Engineer: A phenylalanine sits beside a pair of valines on a strand of our target, a thioesterase family protein, and a nanobody is modelled against it.

The target sequence is: METFTCTVPVRFSDLDAAGVVNNAVYATYLEEARVAFAREVVGIDGHDEFPFFVVSLDLEYHAPIRELADVTVAVTVQHVGETSFTLAYELTVDDHLVAEAETVQVAVDFETGEKRPVPEEWRARLG

The starting nanobody is: EVQLVESGGGVVQPGGSLRLSCVASRIVTKLNLIAWYRQTPGNQRDWLATISLNSGTVYADSVKGRFTVSRDNAKNTVYLQMNSLRPEDTALYYCRDILNDYWGQGTLVTVSS

Analyst: All structures and outcomes here are unverified predictions from a model, not measurements. Numbering is sequential along each chain, with no antibody scheme. Each candidate carries binder substitutions made on the best design so far, the parent.

Engineer: Leu99 in CDR3 rests against target Val55 and Val106, and its backbone hydrogen-bonds to target Lys115. What affinity change is expected for Leu99Ser?

Analyst: A large decrease. No reliable bound arrangement emerges. A small, polar serine probably cannot cover the two hydrophobic valines as leucine does.

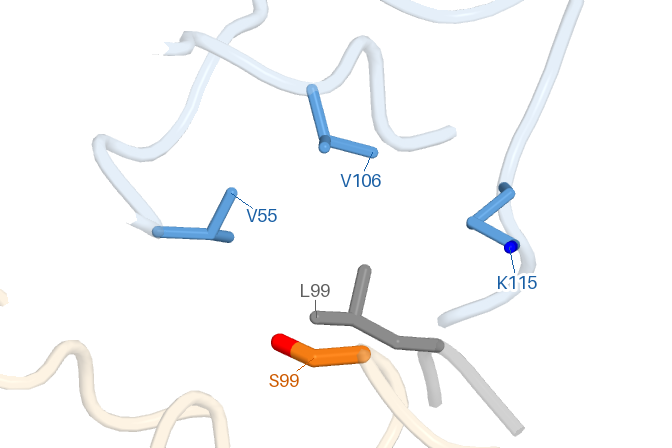
Leu99Ser near target Val55, Val106 and Lys115, with the old side chain gray, the new orange and target residues blue. In every panel, a dashed line is a polar contact in that particular model; some don't hold up in repeat predictions, and the text doesn't count them.

Engineer: Leu33 in CDR1 lies against target Phe53 and Val55. Could Leu33Pro weaken the interaction?

Analyst: Yes, it is predicted to weaken it greatly. The binder's placement becomes uncertain. Proline likely lacks leucine's reach and may also distort the backbone.

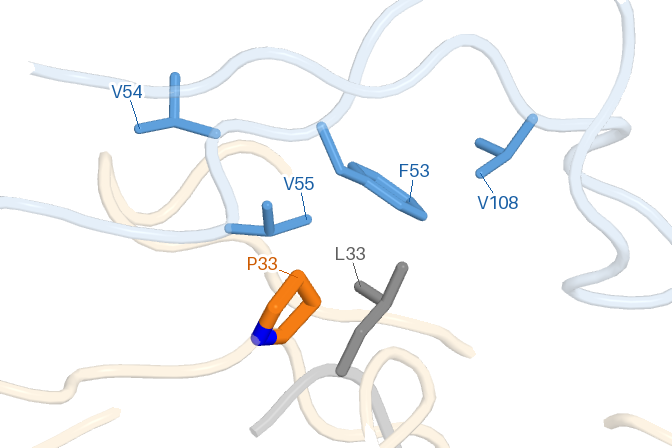
Leu33Pro beside target Phe53, Val54, Val55 and Val108.

Engineer: Ser52 in CDR2 also touches target Phe53. Is Ser52Phe binding stronger or weaker?

Analyst: Much weaker, by prediction, with no dependable complex. Although aromatic rings can stack, there may be no room for a second one here.

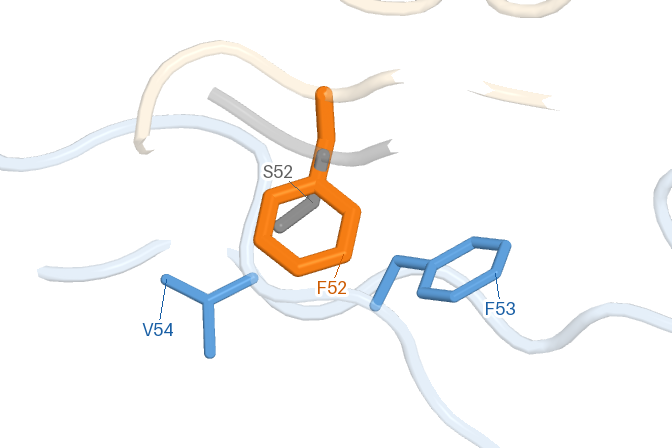
Ser52Phe beside target Phe53 and Val54.

Engineer: Back at Leu33, against target Phe53 and Val55, what happens to binding with Leu33Thr?

Analyst: It is expected to fall sharply, and the binding geometry is unresolved. Like proline, threonine is probably too short to span those two hydrophobic side chains.

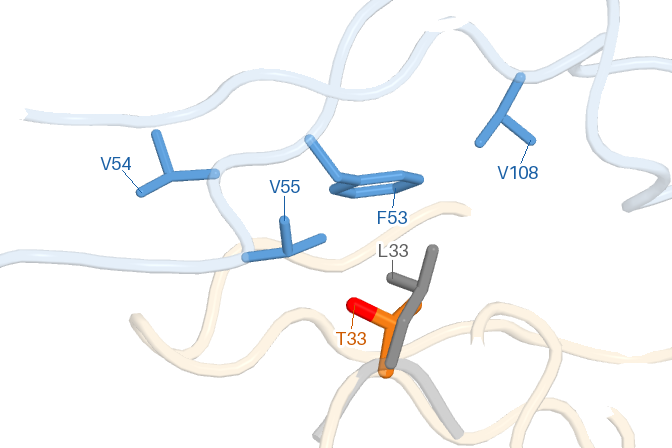
Leu33Thr, laid onto the parent's pose, near target Phe53 and Val55.

Engineer: Asn32 in CDR1 touches target Val55 and hydrogen-bonds to its backbone, while Val58 in CDR2 meets target Phe53 and Phe110. What affinity change is expected for Asn32Pro + Val58Leu?

Analyst: None to speak of, so the parent stays. Both positions keep their packing partners, but the hydrogen bond goes. Binder Leu53 gains contact with target Val55, and binder Trp47 loses target Phe110. These changes may offset one another.

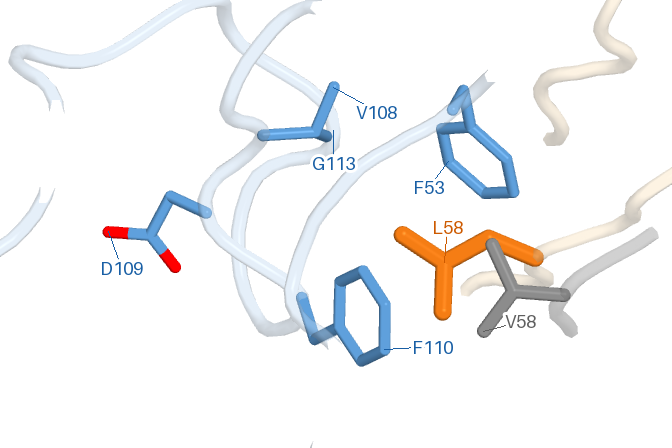
Val58Leu with target Phe53, Val108 and Phe110.

Engineer: Could Asn32Leu alone, replacing that hydrogen-bonding partner of target Val55, weaken the interaction?

Analyst: Yes, the model suggests it does. Leucine only grazes Val55, and its side chain cannot hydrogen-bond. Unlike proline in the previous pair, it gives up packing too, which may explain the loss.

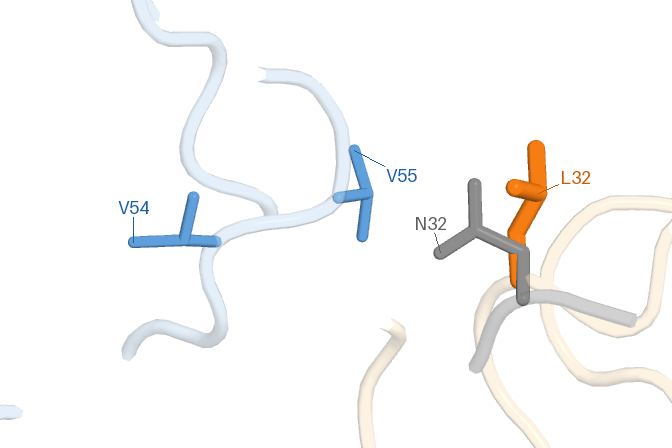
Asn32Leu beside target Val54 and Val55.

Engineer: Asn32Trp + Val58Ile changes the same contacts, with target Val55 and with Phe53 and Phe110 respectively. Stronger or weaker?

Analyst: Far weaker, as modelled, and without a trustworthy pose. Tryptophan may crowd the target strand, but this candidate cannot separate the two substitutions.

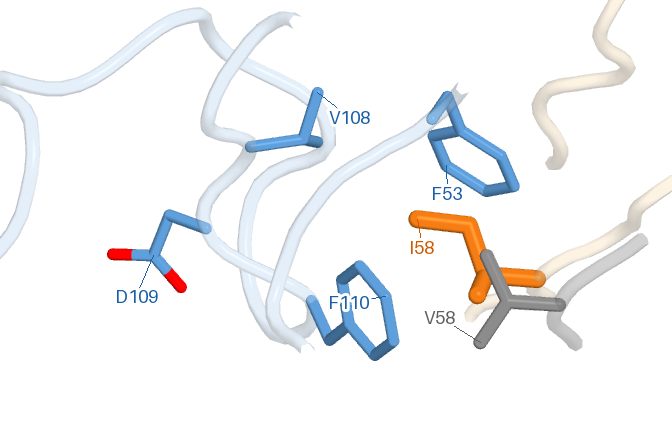
Val58Ile with target Phe53, Val108 and Phe110.

Engineer: Ile98 in CDR3 leans on target Lys115. What happens to binding with Ile98Arg?

Analyst: Predicted binding drops steeply, leaving no clear interface. A long, positively charged arginine may be repelled by that lysine.

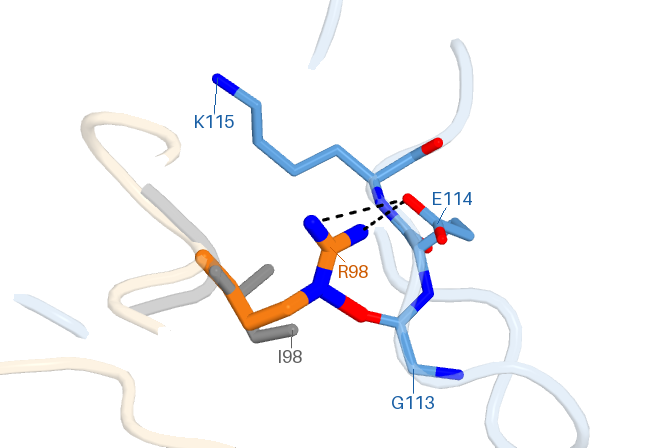
Ile98Arg near target Gly113, Glu114 and Lys115.

Engineer: Arg96 in CDR3 forms a salt bridge with target Glu114. What is the expected affinity change for Arg96Tyr?

Analyst: Essentially none, and the parent is kept. Tyrosine finds no steady partner. In the binder's framework, Tyr37 gains a hydrogen bond to the backbone of target Thr112, while Trp47 loses target Glu111. The salt bridge seems either modest in value or compensated.

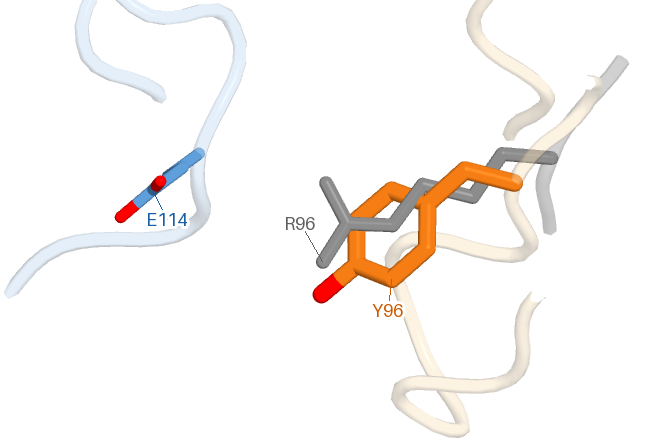
Arg96Tyr near target Glu114.

Engineer: Asn32 bonds to target Val55, and the binder's Leu53, in CDR2, brushes target Val54 and Val55. Could Asn32Phe + Leu53Gln weaken the interaction?

Analyst: Yes, severely, according to the prediction. The nanobody has no convincing placement. Bulk at position 32 or lost hydrophobicity at 53 could be responsible.

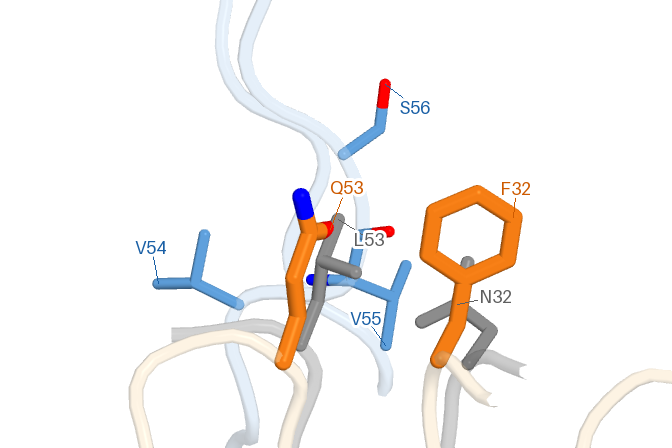
Asn32Phe + Leu53Gln beside target Val54, Val55 and Ser56.

Engineer: Leu99Phe enlarges the residue covering target Val55 and Val106. Is binding stronger or weaker?

Analyst: Much weaker in the model, which settles on no reliable complex. Taken with serine, this suggests the spot needs leucine's size and shape as well as hydrophobicity.

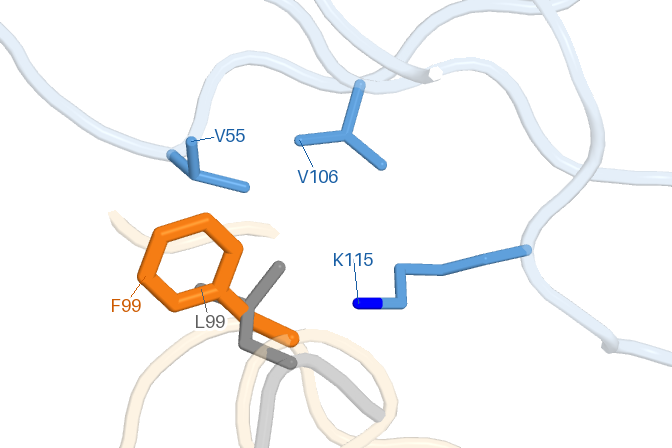
Leu99Phe near target Val55, Val106 and Lys115.

Engineer: Gly56 in CDR2 hardly reaches target Phe53, and Ile98 rests on target Lys115. What happens with Gly56Ala + Ile98Val?

Analyst: Binding is predicted to go up, and this becomes the parent. Ala56 sits against Phe53, Val98 only skims target Gly113 and Lys115, and binder Tyr37 hydrogen-bonds to the backbone of target Thr112. The added methyl may help cover the ring, or the smaller valine may let the framework settle; neither is isolated here.

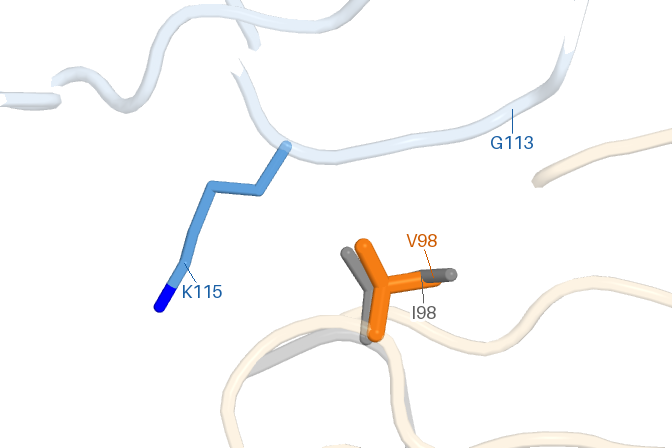
Ile98Val near target Gly113 and Lys115.

Engineer: With Ala56 now on target Phe53, what affinity change is expected for Ala56Val?

Analyst: Nothing appreciable, so alanine stays. Valine touches the same ring, and its extra carbons apparently add little.

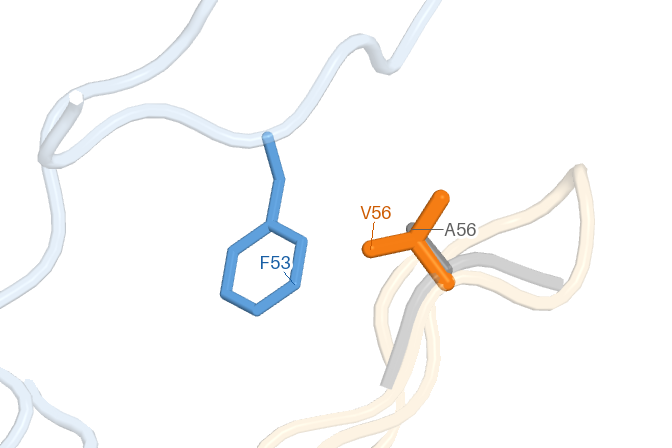
Ala56Val beside target Phe53.

Engineer: Asn32 holds target Val55, while Val98 lightly touches target Gly113 and Lys115. Could Asn32Tyr + Val98Asn weaken the interaction?

Analyst: Yes, a large loss is predicted, with no well-defined pose. Every candidate with an aromatic at 32 has fared badly, which suggests crowding, though each carries a second substitution.

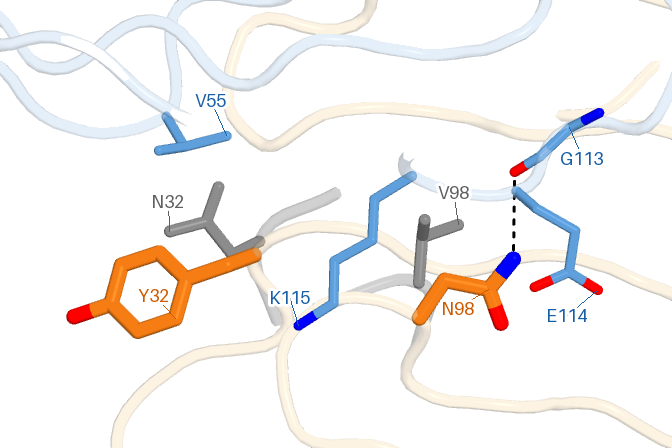
Asn32Tyr + Val98Asn with target Val55, Gly113, Glu114 and Lys115.

Engineer: Ser52 still touches target Phe53. Does Ser52Asn bind more strongly or more weakly?

Analyst: More strongly, by prediction, and it is carried forward. Asn52 keeps the ring contact and hydrogen-bonds to the backbone of target Val54. Binder Leu53 closes onto target Val55, although Ala56 leaves Phe53. The amide probably reaches the strand without phenylalanine's bulk.

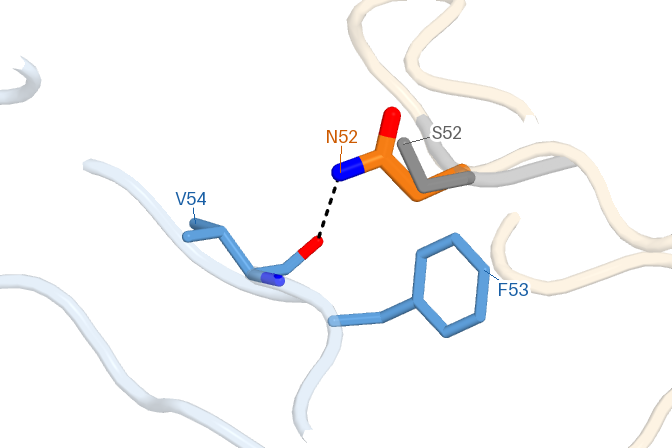
Ser52Asn beside target Phe53 and Val54.

Engineer: Val58 meets target Phe53 and Phe110. What happens with Val58Ile alone?

Analyst: Computed binding goes down, so valine stays. Isoleucine touches both rings and binder Ala56 regains Phe53, so the contacts do not explain the loss.

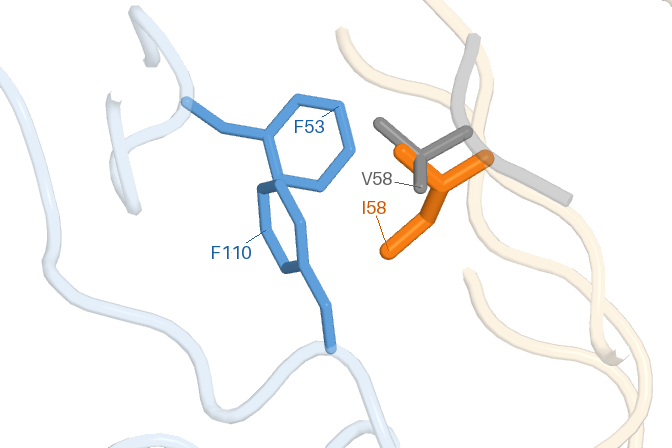
Val58Ile with target Phe53 and Phe110.

Engineer: The binder's Asn54, in CDR2, just grazes target Leu57. What is the expected affinity change for Asn54Leu?

Analyst: An increase, making this the parent. Leucine settles against target Val54, probably trading a little-used polar group for useful hydrophobic contact.

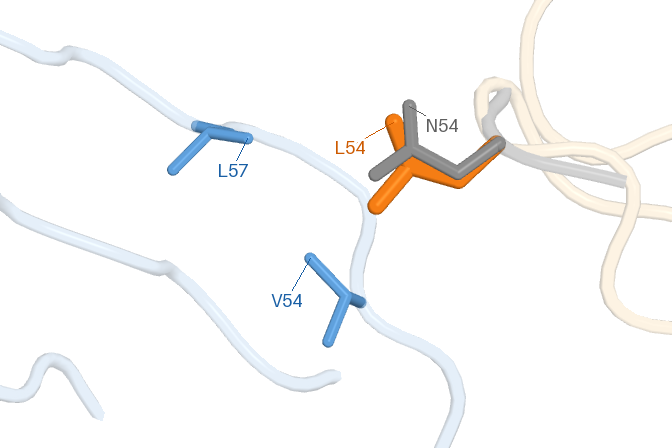
Asn54Leu near target Val54 and Leu57.

Engineer: Leu54 now covers target Val54, and Val98 skims target Gly113 and Lys115. Could Leu54Lys + Val98Ile weaken the interaction?

Analyst: Yes, weaker binding is predicted. Ile98 recovers its packing against Lys115, but Lys54 merely brushes target Leu57, and binder Asn32 loses its packing on target Val55. Uncovering the valines is a plausible cause, though the isoleucine may contribute.

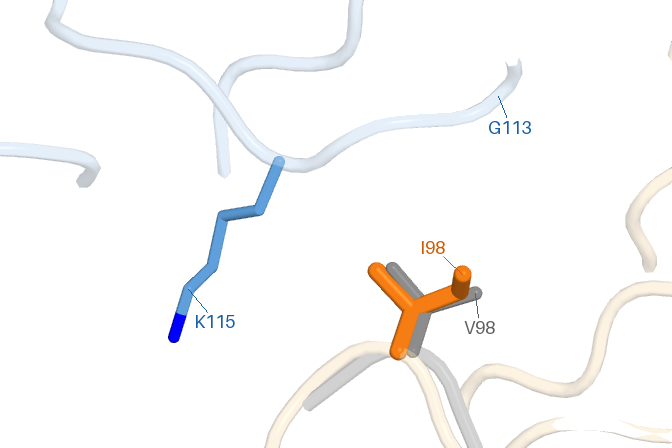
Val98Ile near target Gly113 and Lys115.

Engineer: Which design comes out best overall?

Analyst: The one carrying Ser52Asn + Asn54Leu + Gly56Ala + Ile98Val. It is predicted to bind far better than the start, with a confidently modelled interface.

Its sequence is: EVQLVESGGGVVQPGGSLRLSCVASRIVTKLNLIAWYRQTPGNQRDWLATINLLSATVYADSVKGRFTVSRDNAKNTVYLQMNSLRPEDTALYYCRDVLNDYWGQGTLVTVSS

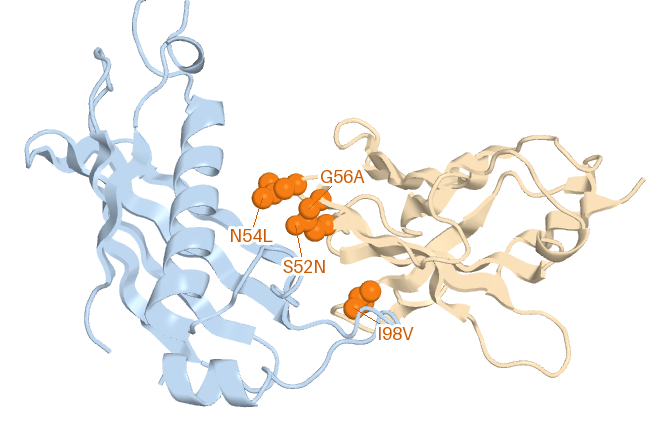
The whole final complex, with the target pale blue, the binder pale orange and side chains that differ from the start as orange spheres.

Engineer: What does this target want from a binder?

Analyst: The predictions favor closely fitted aliphatic side chains over its hydrophobic patch: binder Leu33 on target Phe53 and Val55, Leu99 on target Val55 and Val106, Leu53 and Leu54 around target Val54, and Val58 on target Phe53 and Phe110. Binder Thr50 also flanks Phe53.

They also favor compact amides that reach the strand's backbone, with binder Asn32 bonding to target Val55 and Asn52 to target Val54. In the framework, Trp47 covers the target loop from Phe110 to Gly113, and Tyr37 bonds to its backbone. Binder Arg96's salt bridge appears replaceable, while Ala56 and Val98 are supported only as a pair.

On the binder, the predictions argue against shortening Leu33 or Leu99, aromatics at 52 or 99, leucine at 32, isoleucine at 58 and arginine at 98. Aromatics at 32 and lysine at 54 also look unfavorable, though that evidence comes only from paired substitutions.